Interviewer: The target is a DUF6968 domain-containing protein from Streptomyces, possibly just one domain of it: MTGGSVVDIQLGEVIAHRDVVADRKDGSSFPVAVRLWAPRRDSDPAGDWVCPCRLDGLGESRVWMIHGIDAVQALQLAFVCLKGQLAAVAEEEGLTFTWLGESGLAPGDVLG

The starting binder is a nanobody, numbered sequentially along its chain: EVQLVESGGGLVQAGGSLRLSCVASGITSSMKFMAWYRQPPGNERDWVATIFEDLAHSADSVKGRFTVSRDNAKNTLYLQMNSLEPEDTATYYCWDIIKQIWGQGTLVTVSS

Computed backbone of the complex, before any changes:
């Protein structure tokens, strides 16, 4: 039962992830991870699409179930949500990010 | 900064109608990616409806009864609720997906 992540079993395959470093003004740093799962139909009710996504390292980590009219919209909204979460915390805590050796990045530089 | 304020809740008899408003105050908001959620007494918040740019869709449980719309000139998101049922009793929240801001909620009570 505990051999794998319960979240991974319920959510299926991770389709995208990105690891970055969050940099504080005091010079300290910590890891941040972005993860998305494949959009799927919520079997109950029929017709609704969800795209699960998660942001780790910035306070409480939880899976967001982002609804959309179809798989494309659900995926688009999941990216909007993740970028919004990064931007909100970055503004509140004065964070910038480092990715691929490039420092001083804004949330838009991390997720487009 | 930007704040969201819901209004229009109240006590209504089953079969009745209400229109909820969500006004964005502060700097101009795009309101392109907005959602309504509701929290029934003793339960978690449930998704009700989303507006994605010019497209709106709603949960099957309210489809055909609830309609979301937006007035960009007034920075206001609306939820028109028709044919209300006791099961619609909840606190209704609007959510700005880009800004990651929730309103404080407006209580809707539907009596038989």
């Amino acid at each position: 039962m505990t051999g794998g992540s319960v979240v991974d079993i319920q959510l299926g395959e991770v389709i995208a992830h990105r690891d970055v470093v969050a940099d504080r003004k005091d010079g300290s740093s910590f890891p941040v991870a972005v993860r998305l799962w494949a959009p799927r139909r919520d079997s109950d009710p029929a017709g609704d699409w969800v795209c699960p996504c998660r942001l780790d390292g910035l306070g409480e980590s939880r899976v967001w179930m982002i609804h959309g009219i179809d798989a494309v919209q659900a995926l688009q909204l999941a990216f909007v949500c993740l970028k919004g979460q990064l931007a909100a915390v970055a503004e509140e805590e004065g964070l910038t990010f480092t990715w691929l050796g490039e420092s001083g990045l804004a949330p838009g530089d991390v997720l487009g | 900064e930007v704040q969201l304020v819901e209004s229009g809740g109240g006590l209504v008899q089953a079969g009745g109608s209400l229109r909820l408003s969500c006004v964005a105050s502060g700097i101009t908001s795009s309101m392109k990616f907005m959602a309504w959620y509701r929290q029934p007494p003793g339960n978690e918040r449930d998704w009700v409806a989303t507006i994605f740019e010019d497209l709106a869709h709603s949960a099957d449980s309210v489809k055909g009864r609830f309609t979301v719309s937006r007035d960009n000139a007034k920075n206001t998101l609306y939820l028109q609720m028709n044919s209300l049922e006791p099961e619609d009793t909840a606190t209704y929240y609007c959510w700005d997906i880009i800004k990651q801001i929730w309103g404080q909620g407006t209580l809707v009570t539907v009596s038989s």

Where does it sit?

Designer: Its CDR loops meet a target helix carrying Leu77, Val80 and Cys81, and the neighbouring stretch from Trp64 to Ile69. All structures and outcomes here are computed by structure prediction, and none is measured.

Interviewer: The first step is Phe33→Met/Gln100→Trp. Phe33, in CDR1, rests on target Leu77 and Val80, and Gln100, in CDR3, on target Gly84 and Gln85. Is predicted binding better, worse or the same?

Designer: Far better, so this becomes the working design. The binder shifts, with Met33 on target Ile66, Leu77 and Cys81, and Trp100 on the strand from Arg62 to Trp64. A flexible side chain and a broad ring may fit these surfaces more closely, though they share the credit.

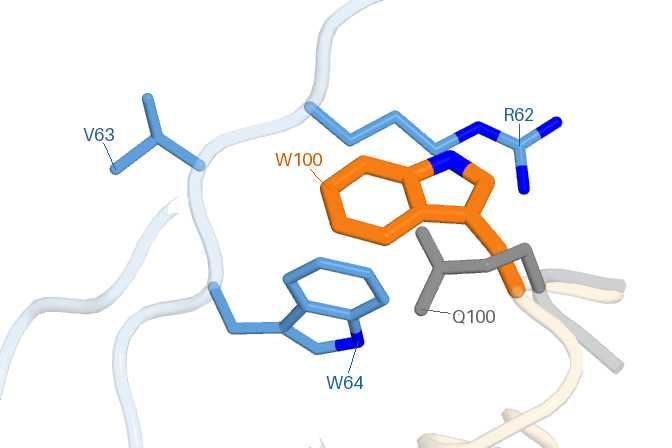
Gln100→Trp by target Arg62, Val63 and Trp64, with the old side chain gray, the new one orange and target residues blue. These views use one predicted model apiece and draw its polar contacts as dashes; only those that persist from model to model count as bonds in the text.

Interviewer: Ile98→Phe changes a CDR3 residue touching target Gly84 and Gln85. Is the expected effect on affinity positive, negative or null?

Designer: Positive, and it is kept. Phe98 covers target Val80 and Gly84. Glycine has no side chain, which probably lets a ring lie close against the helix.

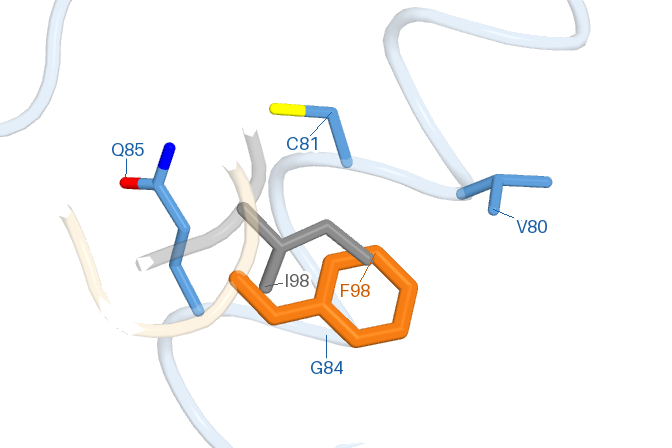
Ile98→Phe by target Val80, Cys81, Gly84 and Gln85.

Interviewer: In CDR2, Phe52 lies on target Leu77 and Val80, and Ala59 grazes Asp48. Quick check on Phe52→Leu/Ala59→Pro: gain, loss or wash?

Designer: A large predicted loss, with no reliable placement of the binder. Losing the ring or constraining the backbone with proline could each be responsible.

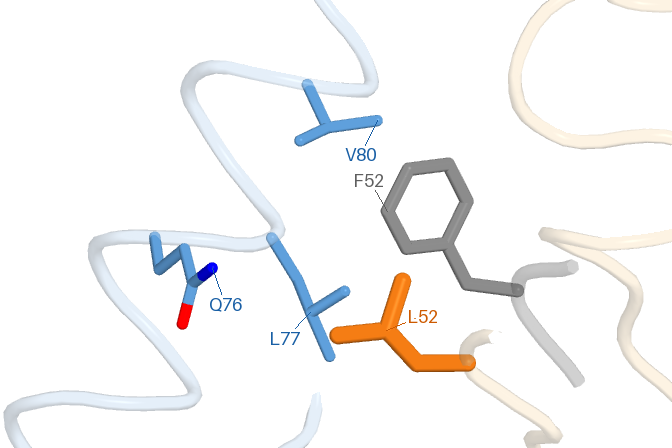
Phe52→Leu by target Gln76, Leu77 and Val80.

Interviewer: Is Phe98→Leu, replacing the ring on target Val80 and Gly84, an improvement or a regression?

Designer: A large regression in the model. The binder moves, and Leu98 holds only target Val80. Hydrophobicity alone seems insufficient, though the contacts don't explain why leucine costs so much more than the original isoleucine.

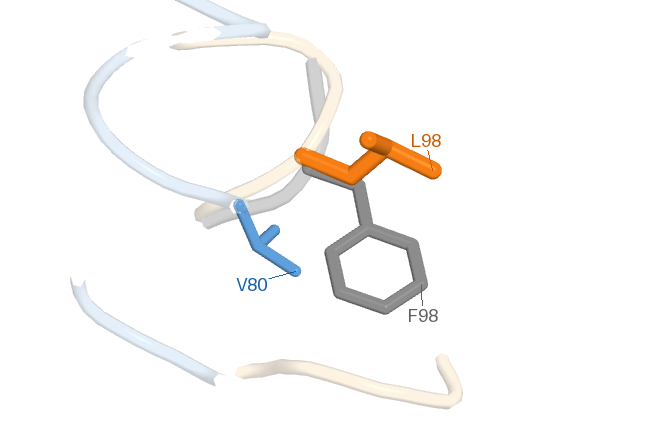
Phe98→Leu by target Val80.

Interviewer: Ala59 skims target Asp48, and CDR3's Lys99 forms a salt bridge with target Glu92. Would Ala59→Tyr/Lys99→Asp be a step backward?

Designer: Yes, predicted binding worsens sharply, and no convincing complex emerges. Aspartate could repel the target's Glu92, or tyrosine could be too bulky.

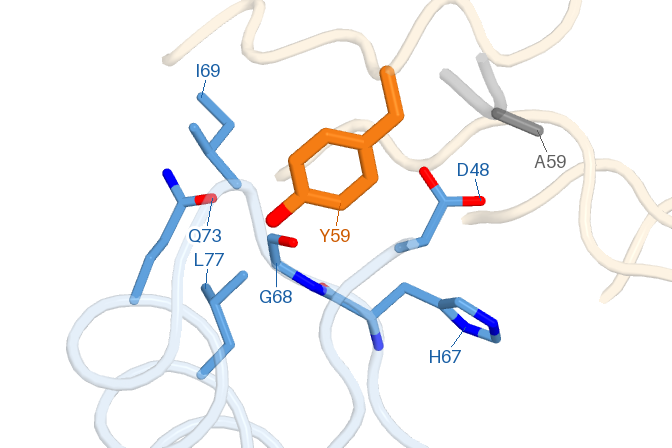
Ala59→Tyr near target Asp48, His67, Gly68 and Ile69.

Interviewer: Next is Ile97→Arg/Phe98→Ile. Ile97 touches target Cys81 and makes a backbone hydrogen bond with Gln85, while Phe98 covers Val80 and Gly84. Better, worse or the same?

Designer: Far worse by prediction, with the binder's position uncertain. Ile98 was tolerated earlier, so I suspect mainly the arginine, which brings charge to a nonpolar spot.

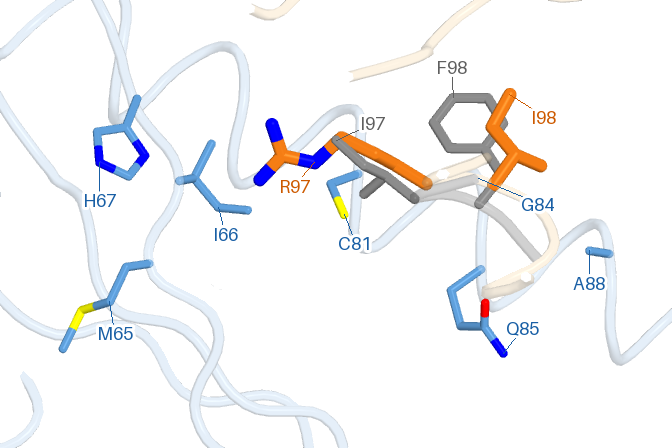
Ile97→Arg/Phe98→Ile near target Ile66, Cys81, Gly84 and Gln85.

Interviewer: And Ile97→Leu, at that same contact with target Cys81: positive, negative or null?

Designer: Positive for predicted affinity, and it joins the working design. Leu97 keeps both the contact and the hydrogen bond, while Met33 trades target Leu77 for Val80. Leucine's branching may fit more comfortably, but the contacts offer no clear reason.

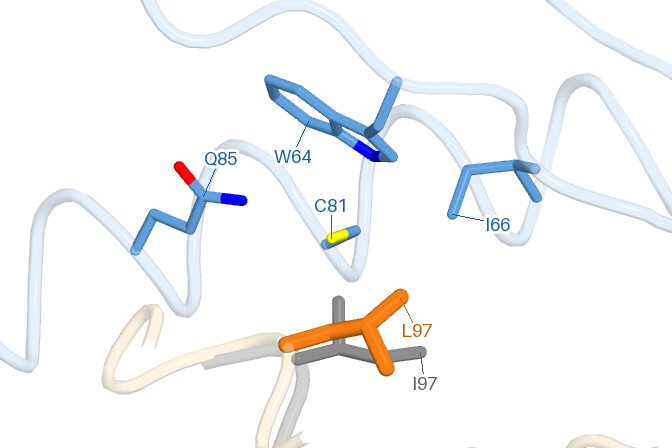
Ile97→Leu by target Trp64, Ile66, Cys81 and Gln85.

Interviewer: Met33 and Phe98 now both touch target Val80 and Cys81, and Phe98 also covers Gly84. Is Met33→Val/Phe98→Gln a gain, loss or wash?

Designer: A heavy computed loss. The binder repositions, and both new residues reach only target Val80. A short side chain and a polar one probably leave the helix poorly covered.

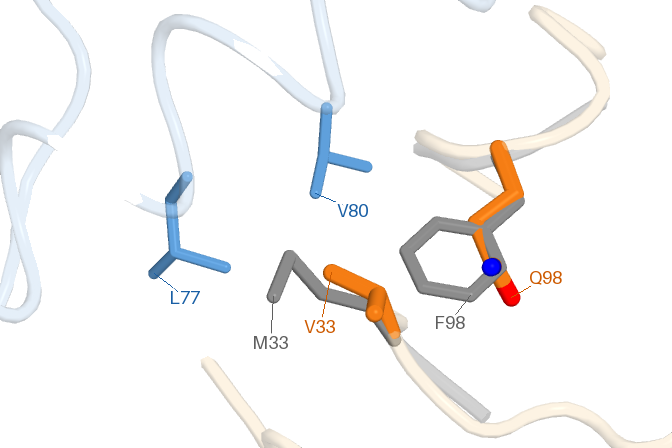
Met33→Val/Phe98→Gln by target Leu77 and Val80.

Interviewer: His57, in CDR2, lies against target His67 and Gly68 and hydrogen-bonds to the backbone of His67. Is His57→Ile an improvement or a regression?

Designer: A predicted regression. Ile57 retains only target Gly68 and cannot make that hydrogen bond. Its branched shape may also suit this stretch less well than a flat ring.

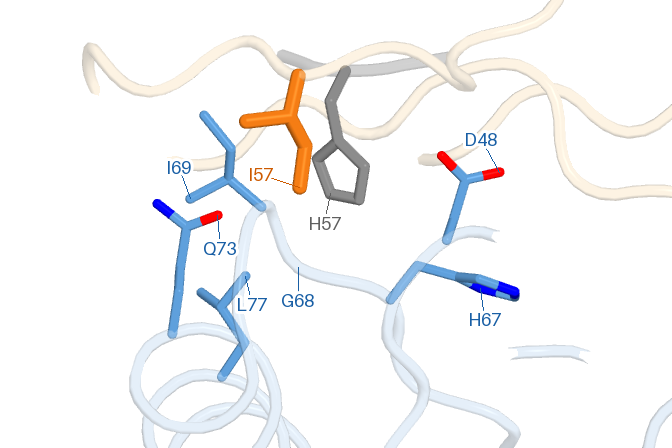
His57→Ile near target His67, Gly68 and Ile69.

Interviewer: Would Leu97→Phe, enlarging the side chain on target Cys81, set the binder back?

Designer: No, the prediction is more like standing still, so leucine stays. Phe97 adds target Trp64 and Ile66, and the binder's Tyr37 also meets Trp64. There seems to be room for a ring, but extra contacts need not bring a benefit.

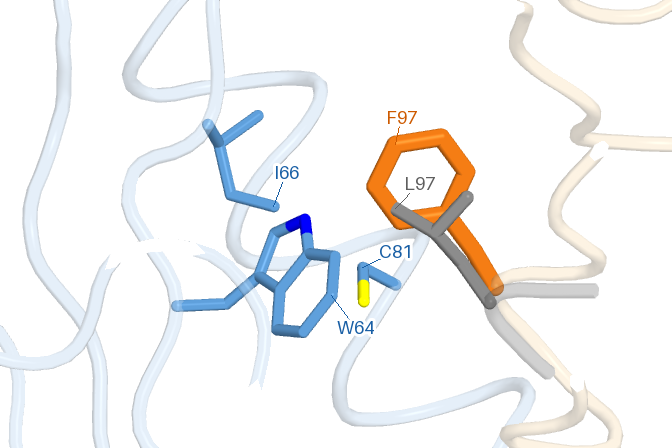
Leu97→Phe by target Trp64, Ile66 and Cys81.

Interviewer: Lys99 now only brushes target Glu92, while Trp100 rests on Arg62, Trp64 and Gln85. Is Lys99→Tyr/Trp100→Met better, worse or the same?

Designer: Far worse in the model, which finds no dependable binding position. Methionine may be a poor replacement for the broad indole, although losing the lysine could matter too.

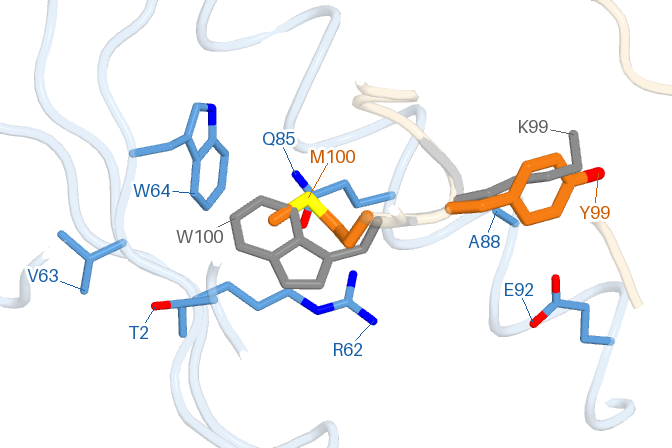
Lys99→Tyr/Trp100→Met near target Arg62, Trp64, Gln85 and Glu92.

Interviewer: His57→Gln changes the residue bonded to the backbone of target His67. Positive, negative or null?

Designer: Strongly negative by prediction, with no trustworthy complex. Glutamine can donate a hydrogen bond, so polarity alone seems insufficient. The ring's shape may be what counts.

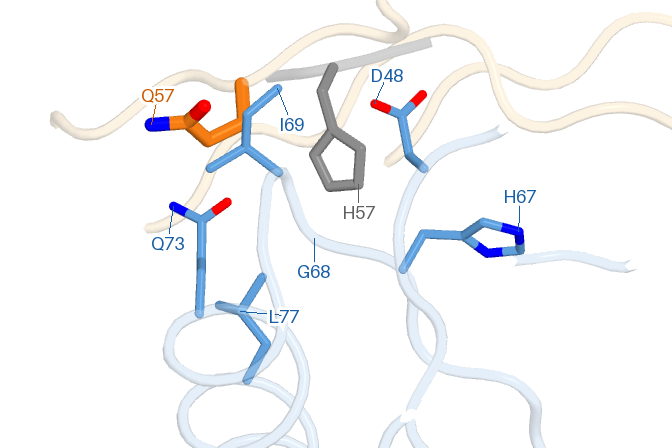
His57→Gln near target His67, Gly68 and Ile69.

Interviewer: Met33→Phe/Trp100→Gln restores two starting residues. Met33 touches target Val80 and Cys81, and Trp100 touches Arg62, Trp64 and Gln85. Gain, loss or wash?

Designer: A large predicted loss. The binder shifts, both residues return to their original partners, and His57 leaves target His67. The Met33 and Trp100 pair apparently helps set how the whole nanobody sits.

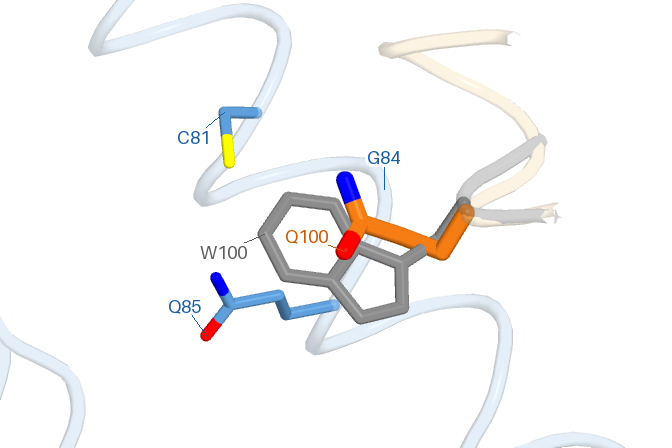
Trp100→Gln by target Cys81, Gly84 and Gln85.

Interviewer: Leu55, in CDR2, hardly reaches target Gln73. Is Leu55→Met an improvement or a regression?

Designer: Neither. It is predicted to perform on par and is not kept. Met55 makes the same glancing contact, so this edge position probably contributes little.

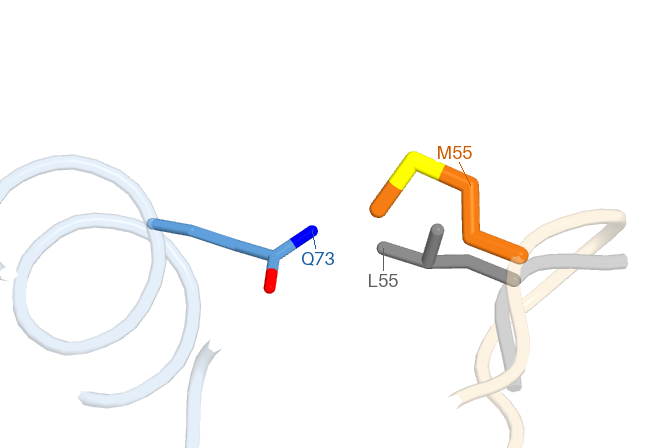
Leu55→Met by target Gln73.

Interviewer: Thr28, in CDR1, has no stable target contact, and Phe52 sits on target Leu77 and Val80. Would Thr28→Asn/Phe52→Tyr be a step backward?

Designer: No, a predicted step forward, and both enter the working design. Asn28 grazes target Glu91, Tyr52 keeps the ring's partners, and Met33 regains target Leu77. These small changes don't show which substitution helps.

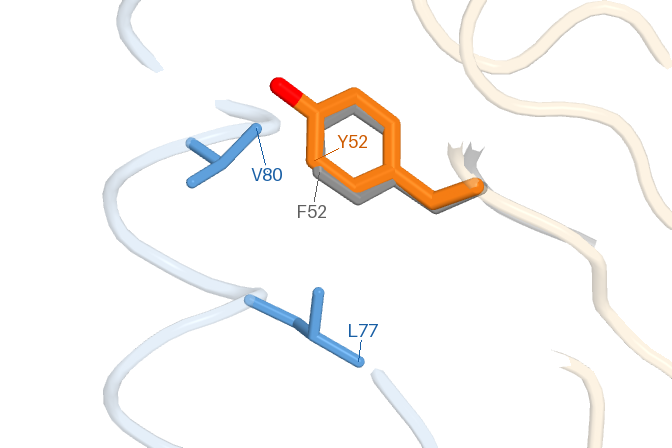
Phe52→Tyr by target Leu77 and Val80.

Interviewer: Met33 spans target Leu77, Val80 and Cys81, and Phe98 spans Val80, Cys81 and Gly84. Is Met33→Arg/Phe98→Val better, worse or the same?

Designer: Far worse as computed, and the binder finds no settled position. Putting a charge on the nonpolar helix face and removing the ring are both plausible causes.

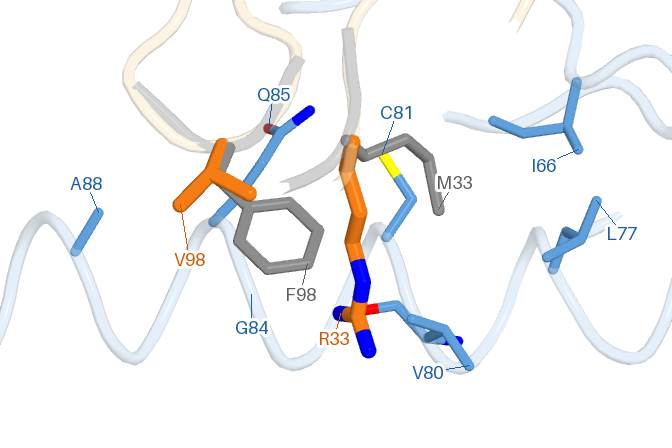
Met33→Arg/Phe98→Val near target Leu77, Val80, Cys81 and Gly84.

Interviewer: Tyr52 lies on target Leu77 and Val80, and His57 on His67, Gly68 and Ile69, with its hydrogen bond. Is the effect of Tyr52→Phe/His57→Phe positive, negative or null?

Designer: Null in the prediction, so the working design stands. Phe52 keeps only target Val80, while Phe57 loses the hydrogen bond but covers the same stretch plus Leu77. That fits a preference for a ring at 57, though the two effects could offset each other.

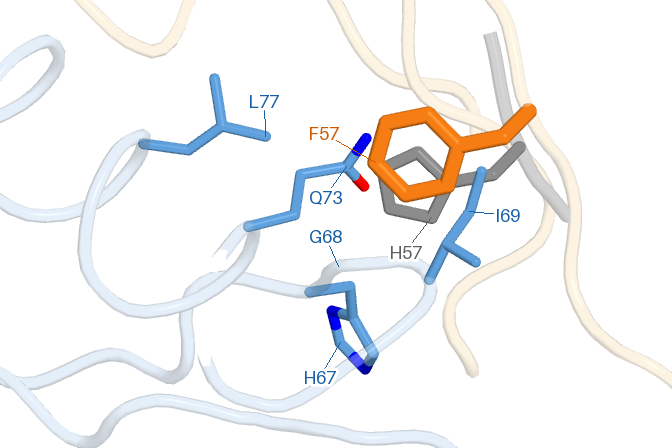
His57→Phe by target His67, Gly68, Ile69, Gln73 and Leu77.

Interviewer: Met33→Phe/Phe98→Leu changes the two residues sharing target Val80 and Cys81. Gain, loss or wash?

Designer: A large modelled loss. The binder moves, and although Phe33 keeps methionine's partners, Leu98 scarcely reaches target Val80 and Gly84. Leu98 was costly alone, and a ring at 33 doesn't rescue it.

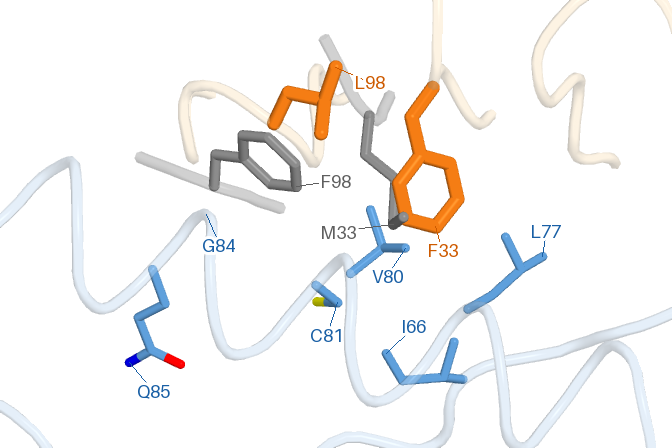
Met33→Phe/Phe98→Leu by target Leu77, Val80, Cys81 and Gly84.

Interviewer: With Tyr52 on target Leu77 and Val80, and Leu97 on Cys81, is Tyr52→Val/Leu97→Tyr an improvement or a regression?

Designer: A predicted regression. Val52 loses target Val80, while Tyr97 adds Trp64 and Ile66, as phenylalanine did. Since that ring was tolerated, I suspect the smaller residue at 52, but cannot exclude the hydroxyl at 97.

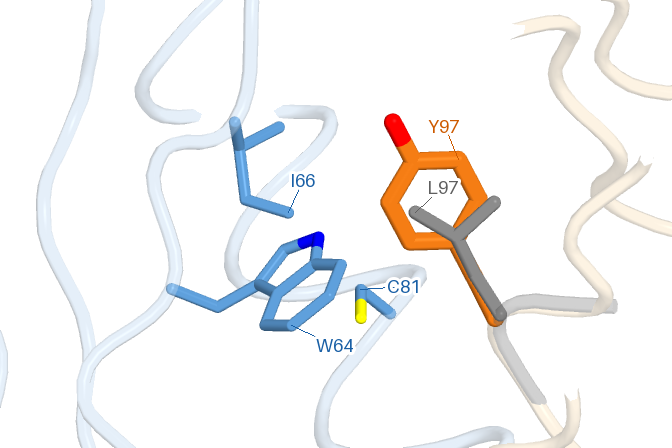
Leu97→Tyr by target Trp64, Ile66 and Cys81.

Interviewer: Which design comes out best overall?

Designer: The one carrying Thr28→Asn/Phe33→Met/Phe52→Tyr/Ile97→Leu/Ile98→Phe/Gln100→Trp. It has a confidently modelled interface and is predicted to bind far better than the start. Its sequence is: EVQLVESGGGLVQAGGSLRLSCVASGINSSMKMMAWYRQPPGNERDWVATIYEDLAHSADSVKGRFTVSRDNAKNTLYLQMNSLEPEDTATYYCWDLFKWIWGQGTLVTVSS

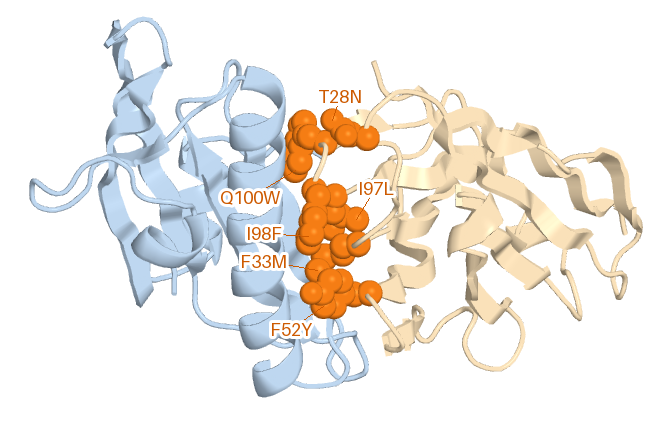
The final complex, with the target pale blue, the binder pale orange and side chains that differ from the start as orange spheres.

Interviewer: So what does this target want from a binder?

Designer: The predictions favor nonpolar cover on its helix at Leu77, Val80, Cys81 and Gly84. On the binder, that means phenylalanine at 98, leucine or phenylalanine at 97, and an aromatic ring at 52. They also favor methionine at 33 together with tryptophan at 100, which extends the interface to target Arg62 and Trp64. Position 57 seems to need a flat ring against target His67 through Ile69, while 55 accepts leucine or methionine.

They disfavor leucine at 98 and isoleucine or glutamine at 57. On the weaker evidence of paired substitutions, they also argue against arginine at 33 or 97, smaller side chains at 52 or 100, and an acid at 99, near the target's Glu92.